Point mutations in a minibinder against a bacterial nucleotidyltransferase domain

The target was a bacterial polymerase beta nucleotidyltransferase domain-containing protein, and the sequence used may represent a single domain of it. Its binding site spanned helices, strands and loops, mixing acidic side chains with hydrophobic ones.

Target sequence: MTPILDLTPTQQALLMQLMQQFIPGIRVWAFGSRVKGNARPSSDLDLVVFSKPSQRSQVFALQEALEESNLPFNVDLLIWDEIPDNFKTTIQNGFIELGVNAARKR

Starting minibinder, 66 residues: MLEKYKRELNKLIDNSKIKDEEFKAWLKSIVRSNISRAAQRSSPSVKMRIVRILIRIVKKLIRMAQ

Modelled complex:
Amino acid sequence: MTPILDLTPTQQALLMQLMQQFIPGIRVWAFGSRVKGNARPSSDLDLVVFSKPSQRSQVFALQEALEESNLPFNVDLLIWDEIPDNFKTTIQNGFIELGVNAARKR
Amino acid sequence: MLEKYKRELNKLIDNSKIKDEEFKAWLKSIVRSNISRAAQRSSPSVKMRIVRILIRIVKKLIRMAQ
């Protein structure tokens, strides 16, 4: 079946808006329960960003904006280049790249 | 105050059941990086937001790795 990010359309639009505002041009993957189809409304949104070390302040600014946005769940941002290889494998087994799916849907 | 949170988080990682030393080192680097950034901020409320998020993330990652 088509992988679907378990967010309402309003939640997804807000997420994409904040990503464009704070980390434009940086790849972001969603993983975890909201990709696997077993999320609850209060489940975390797990994200990994493909940022450089010099871009960490942008990533933290995004984290702050997400917290202030009144999303009804926590958003965890991890940095891909820092993640141990065995955990990278776990993420690679179930993710959705953000931005690409929204642009391709009709 | 931030050094207390750093020490407590490092102790939490060391006392966890995680067997992978590379994974523990990664968690400690996350702690170190975020405590350092919190120290650079002037606003106490921003410092504490960073710390609160850090505590939650570290505890979650420990649960996922055990």
């Amino acid at each position: 079946m088509t992988p679907i990010l378990d967010l309402t359309p309003t939640q997804q639009a807000l997420l994409m808006q904040l990503m464009q505002q704070f980390i434009p041009g940086i790849r972001v993957w969603a993983f975890g329960s909201r990709v696997k189809g077993n999320a609850r409304p209060s489940s975390d949104l797990d994200l990994v960003v493909f940022s450089k070390p010099s871009q960490r302040s942008q990533v933290f600014a995004l984290q702050e904006a997400l917290e202030e946005s009144n999303l009804p769940f926590n958003v965890d941002l991890l940095i891909w280049d820092e993640i141990p290889d065995n955990f990278k494998t776990t993420i690679q087994n179930g993710f959705i790249e953000l931005g690409v799916n929204a642009a391709r849907k009709r | 105050m931030l050094e207390k949170y750093k020490r407590e988080l490092n102790k939490l990682i060391d006392n966890s059941k995680i067997k992978d030393e590379e994974f523990k080192a990664w968690l400690k680097s996350i702690v170190r990086s975020n405590i350092s950034r919190a120290a650079q901020r002037s606003s106490p409320s921003v410092k504490m937001r960073i710390v609160r998020i850090l505590i939650r993330i570290v505890k979650k990652l420990i649960r996922m790795a055990q």

All structures and effects described here came from computational prediction, and none was measured.

The starting binder met the target mainly through its second and third helices. Its Phe23, Trp26, Leu61 and Met64 gathered around target Phe87, while its Arg41, Arg49, Arg56 and Lys60 formed salt bridges with acidic target residues. Each round tested one mutation against the parent, meaning the best design up to that point.

In round 1, introducing Ser33Val left predicted binding steady, and the parent was retained. In the binder's second helix, serine had hydrogen-bonded to target Arg56, whereas valine lay against target Phe60. The new nonpolar contact may have offset the lost polar one.

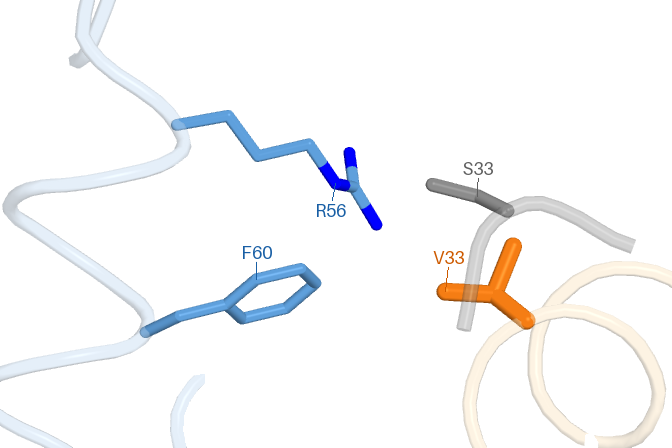
Ser33Val near target Arg56 and Phe60, with the old side chain in gray, the new one in orange and target residues in blue. Throughout, dashed lines are the polar contacts of just the one model drawn; a bond that most other predictions lack is treated as absent in the text.

Asp20Lys, in round 2, was annotated as affinity-neutral in the prediction and was not kept. The aspartate, in a binder loop, had hydrogen-bonded to target Asn86, which lysine only grazed. Neither that bond nor the sign of the charge appeared to matter much.

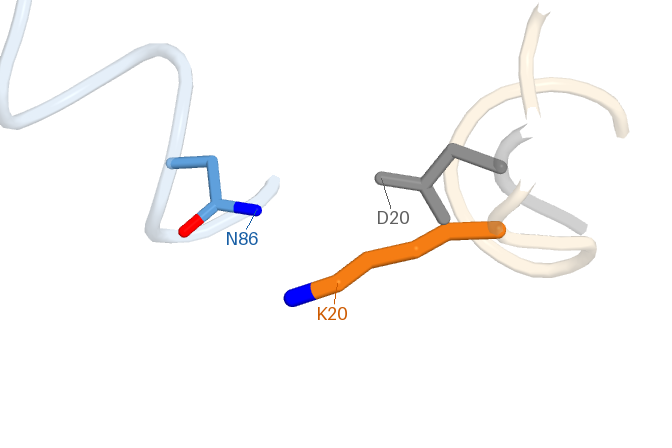
Asp20Lys shown with target Asn86.

With Arg37Met in round 3, the modelled association with the target seemed to deteriorate. Arginine, in the second helix, had rested on target Phe60; methionine kept that contact and also reached target Arg56. Meanwhile, the binder's own Arg56 traded target Asp44 for bonds to Glu67, Asn74 and the Val75 backbone. The added contacts apparently did not make up for removing a polar group from position 37.

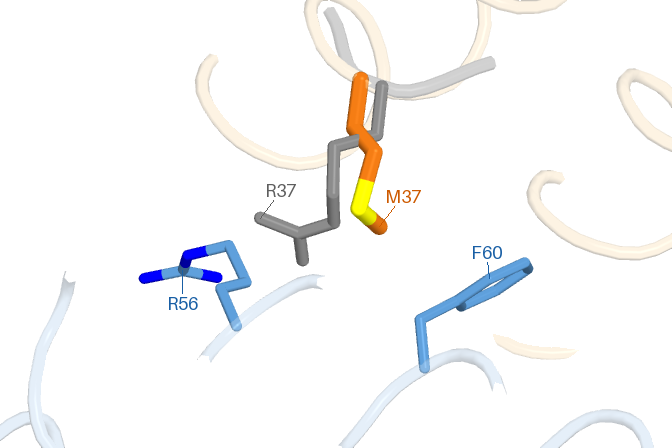
Arg37Met shown with target Arg56 and Phe60.

Computationally, the binder carrying Arg41His in round 4 bound unfavorably compared with the parent. The loop arginine had formed a salt bridge with target Glu64, but histidine found no stable partner. Being shorter and mostly uncharged, it was probably unable to sustain that pairing.

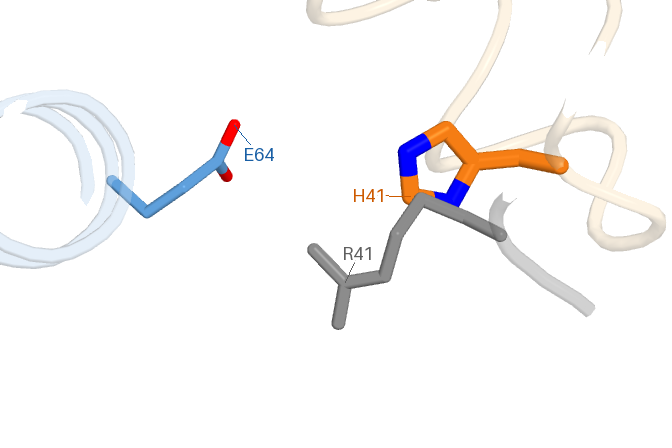
Arg41His shown with target Glu64.

Relative to the parent, the round 5 binder carrying Lys60Ser showed essentially no change in predicted affinity and was set aside. Lysine, in the third helix, had formed salt bridges with target Asp44, Asp46 and Asp76, while serine only brushed Asp44. Those bridges may have been worth little overall, since charged groups give up favorable interactions with water when they pair.

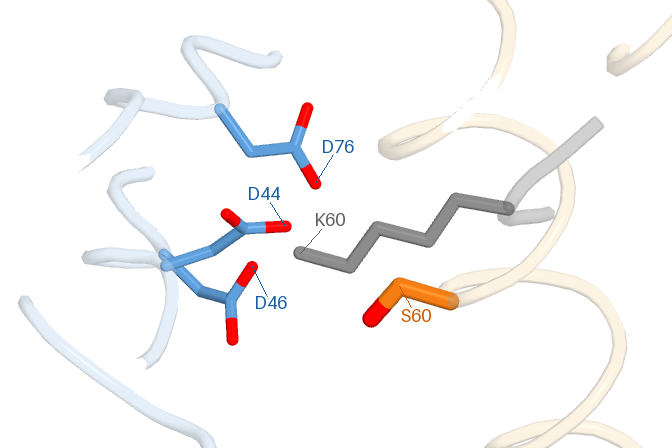
Lys60Ser shown with target Asp44, Asp46 and Asp76.

Introducing Leu61Val in round 6 gave looser predicted binding. Leucine, in the third helix, had packed against target Phe87. The shorter valine might not reach that ring, but the variant could not be placed reliably on the target, so its contacts remained unknown.

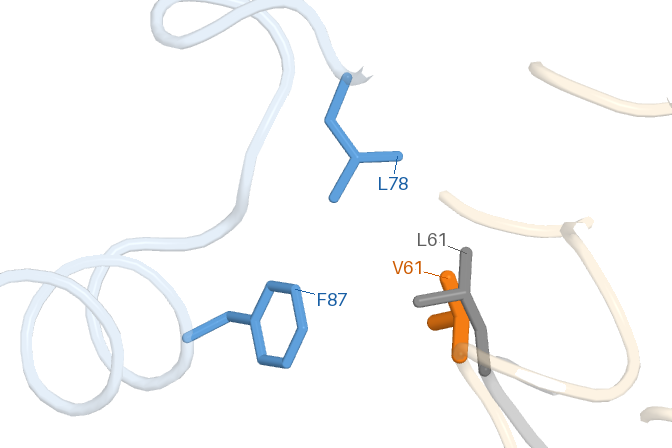
Leu61Val shown with target Leu78 and Phe87.

Arg37Pro, in round 7, was predicted to be affinity-reducing. No dependable pose emerged to show what became of the contact with target Phe60. Proline lacks the backbone hydrogen-bond donor that a helix uses, so distortion of the binder's second helix was a plausible cause.

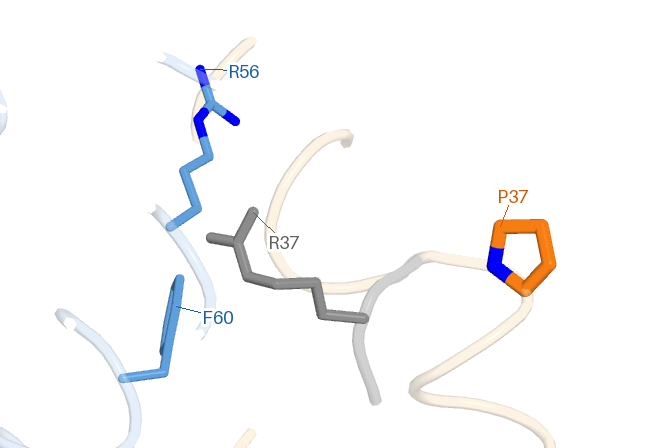
Arg37Pro overlaid on the parent's pose, with target Arg56 and Phe60.

With Arg49Met in round 8, the modelled association seemed to improve greatly, and the variant became the parent. Arginine, in the third helix, had lain against target Glu67 and Glu68 and formed a salt bridge with the latter. Methionine gave up the bridge but extended the packing to target Glu64. Elsewhere, binder Arg37 gained a hydrogen bond to target Gln63, and binder Arg56 left target Asp44 to bond with Glu67 and Asn74. A flexible nonpolar side chain may have suited the glutamates' carbon stems, although the rearranged bonds could also have contributed.

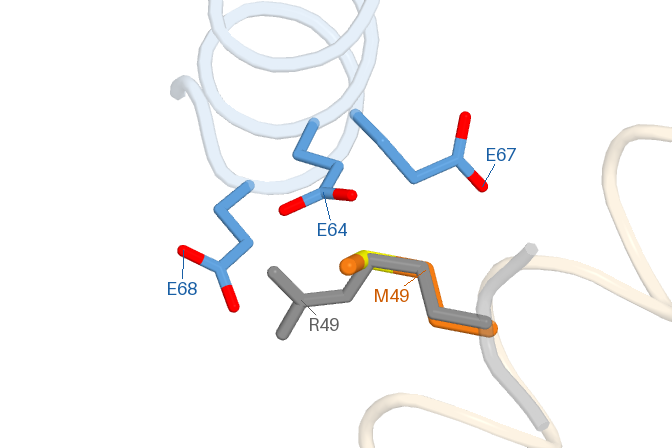
Arg49Met shown with target Glu64, Glu67 and Glu68.

In round 9, the binder carrying Arg56Val was computed to bind much less favorably than the new parent. This third-helix arginine had formed salt bridges with target Glu67 and Asp76 and hydrogen bonds with Asn74 and the Val75 backbone. Valine instead touched target Asp76 and Leu78, with the binder in a different pose, suggesting that the polar network had helped set its position.

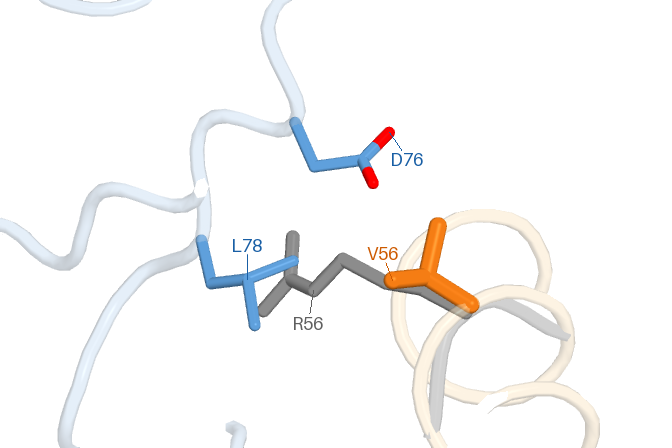
Arg56Val with target Asp76 and Leu78, the parent overlaid on the variant's pose.

Compared with the parent, the binder carrying Arg56Ser in round 10 showed a loss of predicted affinity. Serine retained only a faint contact with target Asn74. Binder Arg37 and Arg41 found new salt bridges, but Arg37 lost its hydrogen bond to target Gln63, and binder Met49 came away from target Glu64 and Glu68. Polarity alone apparently could not replace arginine's reach and charge.

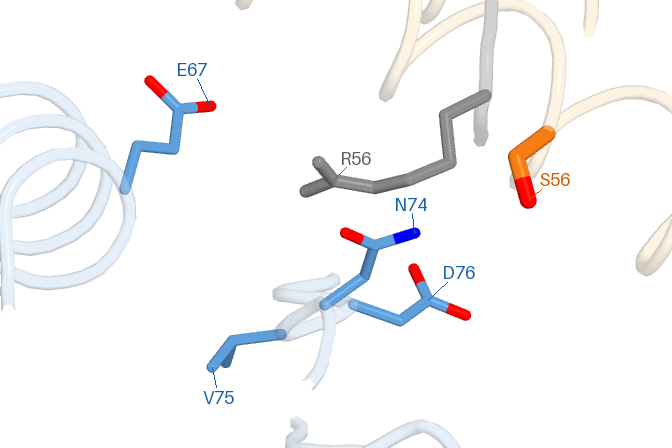
Arg56Ser shown with target Glu67, Asn74, Val75 and Asp76.

When Arg37Leu was introduced in round 11, predicted binding became much looser. Leucine still met target Phe60 but could not reproduce arginine's hydrogen bond to Gln63 or salt bridge with Glu64. Binder Trp26 also lost its packing against target Leu78 and Phe87. As with methionine, a purely nonpolar side chain seemed insufficient here.

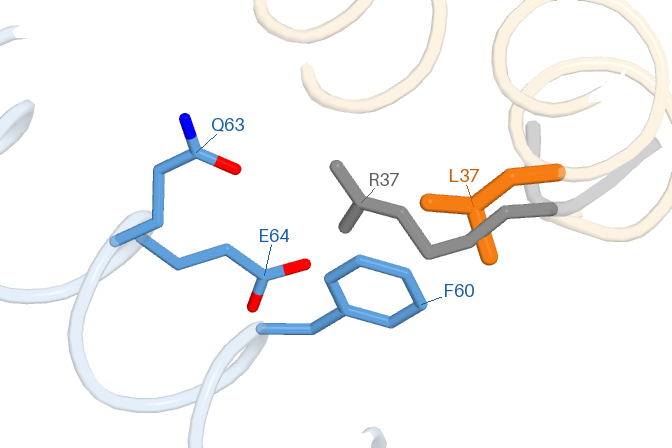
Arg37Leu shown with target Phe60, Gln63 and Glu64.

The prediction for Leu61Ile in round 12 marked it as affinity-reducing. Leucine had fitted against target Leu78 and Phe87, whereas isoleucine scarcely reached Leu78. Binder Trp26 lost contact with those same residues, although binder Lys60 added packing against target Asp46 and Asp76. Isoleucine and valine both branch next to the backbone, a shape that may fit this hydrophobic cluster poorly.

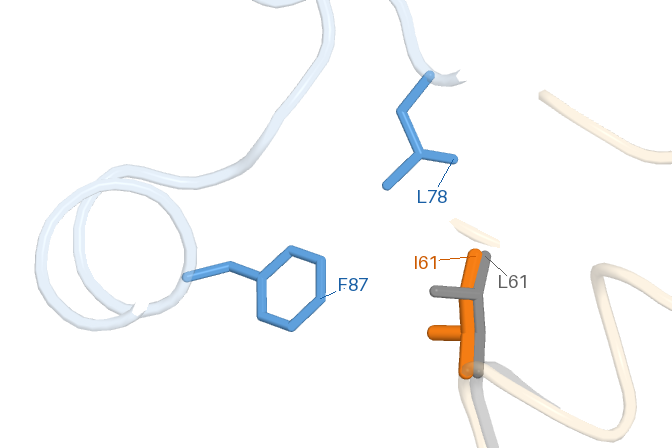
Leu61Ile shown with target Leu78 and Phe87.

With Ile53Tyr in round 13, the computed association appeared to improve, and the mutation was carried forward. Isoleucine, in the third helix, had contacted target Gln63 and Glu67. Tyrosine stayed against Gln63 and added a hydrogen bond to the backbone of target Leu77. Reaching that strand probably outweighed the loss of binder Arg52's salt bridge with target Glu67 and binder Arg56's hydrogen bond to target Asn74.

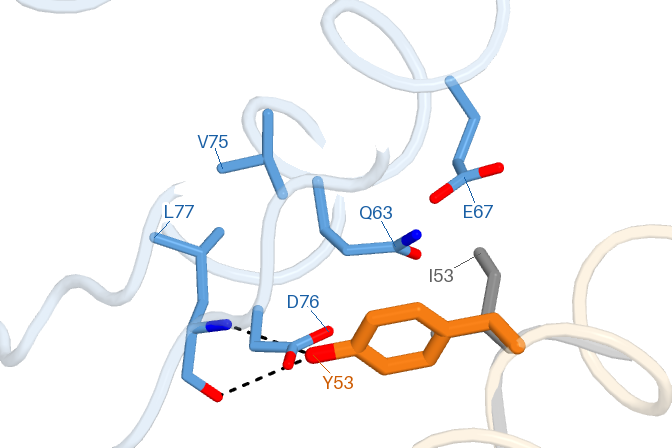
Ile53Tyr shown with target Gln63, Glu67, Val75, Asp76 and Leu77.

Computationally, the binder carrying Arg37His in round 14 bound favorably compared with the parent and replaced it. Histidine preserved the packing on target Phe60 and hydrogen-bonded to Glu64 in place of arginine's salt bridge. Binder Asn34 took over hydrogen bonding to target Gln63, while binder Arg41 and Tyr53 gained packing against target Glu64 and Glu67, respectively. Binder Leu61 lost contact with target Phe87. A compact polar ring seemed well suited to a spot between aromatic and acidic neighbors.

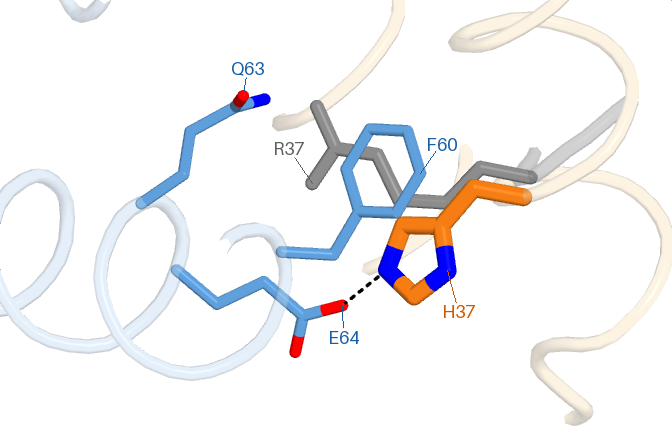
Arg37His shown with target Phe60, Gln63 and Glu64.

Against this parent, the binder carrying Val46Ile in round 15 showed no appreciable change in predicted affinity and was not adopted. Both side chains, early in the third helix, only skimmed target Glu64, so the extra carbon apparently had little to engage.

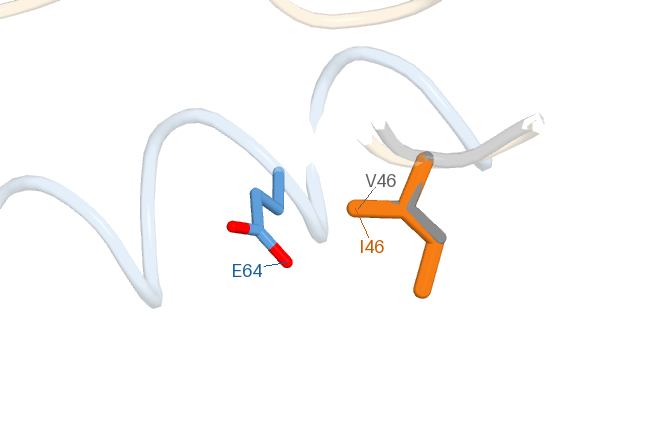
Val46Ile shown with target Glu64.

Introducing His37Phe in round 16 made predicted binding far looser. Phenylalanine lay against target Arg56 and Phe60 but could not hydrogen-bond to Glu64. The pose shifted, bringing binder Met49 and Ile50 onto target Phe60 and costing binder Trp26 its contact with target Leu78 and its bond to the Glu82 backbone. This suggested that histidine's value depended on its polar atoms as well as its ring.

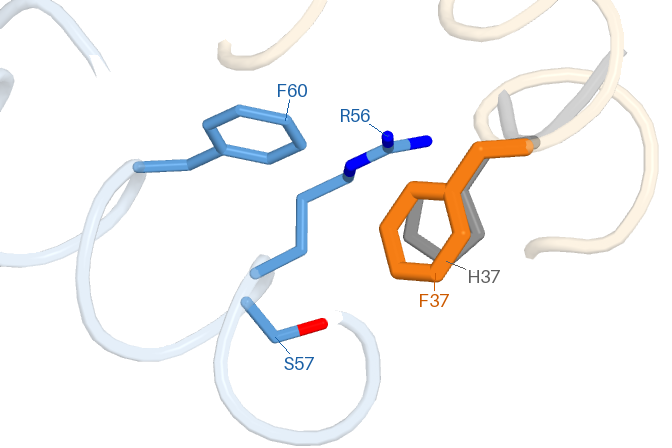
His37Phe with target Arg56, Ser57 and Phe60, the parent overlaid on the variant's pose.

Ile57Leu, in round 17, was computed to be affinity-neutral, and the parent stood. Both isomers packed against target Asp76 from the third helix. Leucine also reached target Leu78, and binder Lys60 added packing against target Asp44, but these contacts brought no evident benefit.

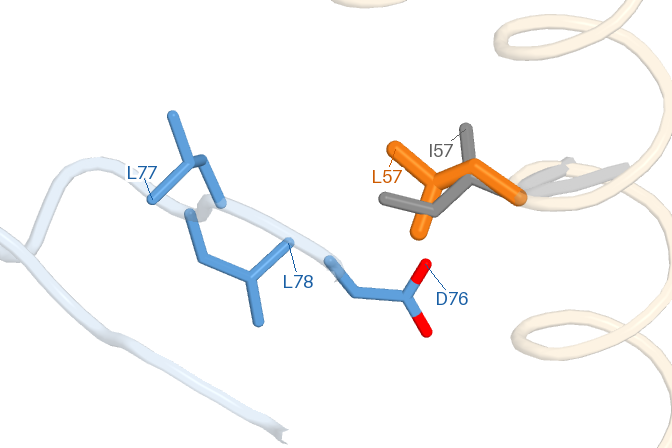
Ile57Leu shown with target Asp76, Leu77 and Leu78.

With Arg41Lys in round 18, the modelled association seemed to deteriorate sharply. Arginine had both packed against target Glu64 and paired with its charge, while the lysine variant yielded no trustworthy pose. Arginine's longer reach and broad guanidinium group may have mattered beyond charge alone, though no reliable contacts were available to confirm this.

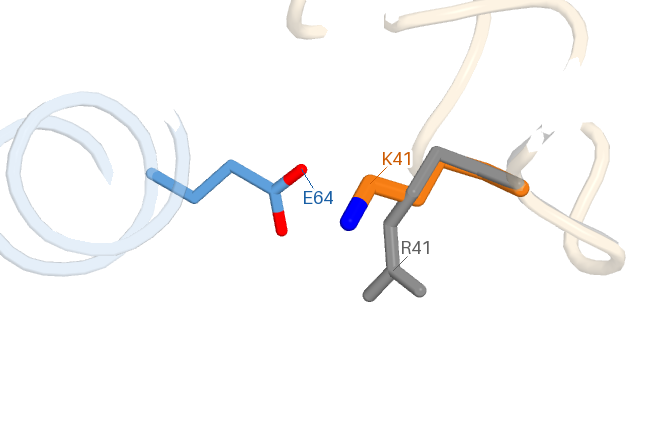
Arg41Lys overlaid on the parent's pose, with target Glu64.

In round 19, the binder carrying Lys60Met was computed to bind unfavorably compared with the parent. Salt bridges with target Asp44, Asp46 and Asp76 gave way to packing against Asp76, and binder Ile57 gained contact with target Leu78. Because serine had been tolerated, the cost may have come from placing a bulky nonpolar group beside the aspartates, although the two mutations were made in different parents.

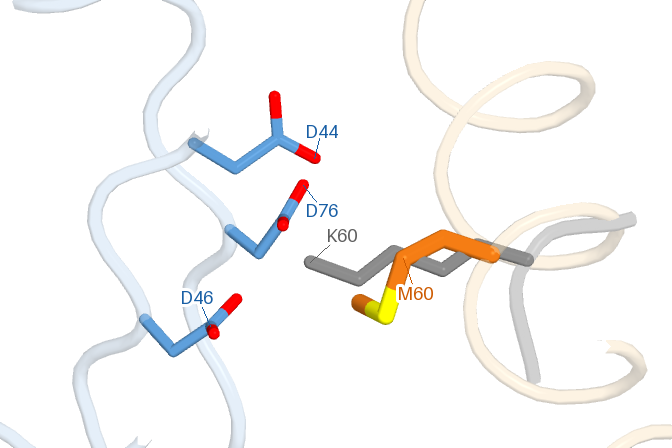
Lys60Met shown with target Asp44, Asp46 and Asp76.

The best design overall was that of round 14, combining Arg49Met, Ile53Tyr and Arg37His. It was predicted to bind far better than the starting binder, and its interface was modelled with confidence.

Final sequence: MLEKYKRELNKLIDNSKIKDEEFKAWLKSIVRSNISHAAQRSSPSVKMMIVRYLIRIVKKLIRMAQ

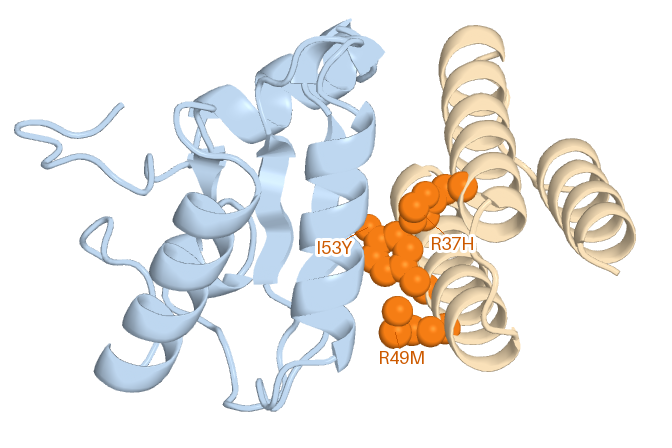
The whole final complex, with the target in pale blue, the binder in pale orange and the side chains that differ from the start as orange spheres.

Taken together, the predictions favored a binder that paired packing with well-placed polar groups. Along the target helix bearing Phe60 to Glu68, they preferred methionine at binder position 49 against the glutamates, histidine at 37 between Phe60 and Glu64, and tyrosine at 53 reaching across to the Leu77 backbone. They favored keeping arginine at binder position 41 for target Glu64 and at 56 for target Glu67 and Asp76. Near the hydrophobic patch around target Leu78 and Phe87, leucine was preferred at binder position 61; binder Trp26 and Met64 contacted this patch but were never varied.

The predictions disfavored nonpolar residues or proline at binder position 37, histidine or even lysine at 41, short side chains at 56, methionine at 60 and beta-branched residues at 61. The mutations tried at 20, 33, 46 and 57, and serine at 60, made little difference. Although the site was acidic, positive charge was favored only in particular places, and two of the three retained mutations replaced an arginine.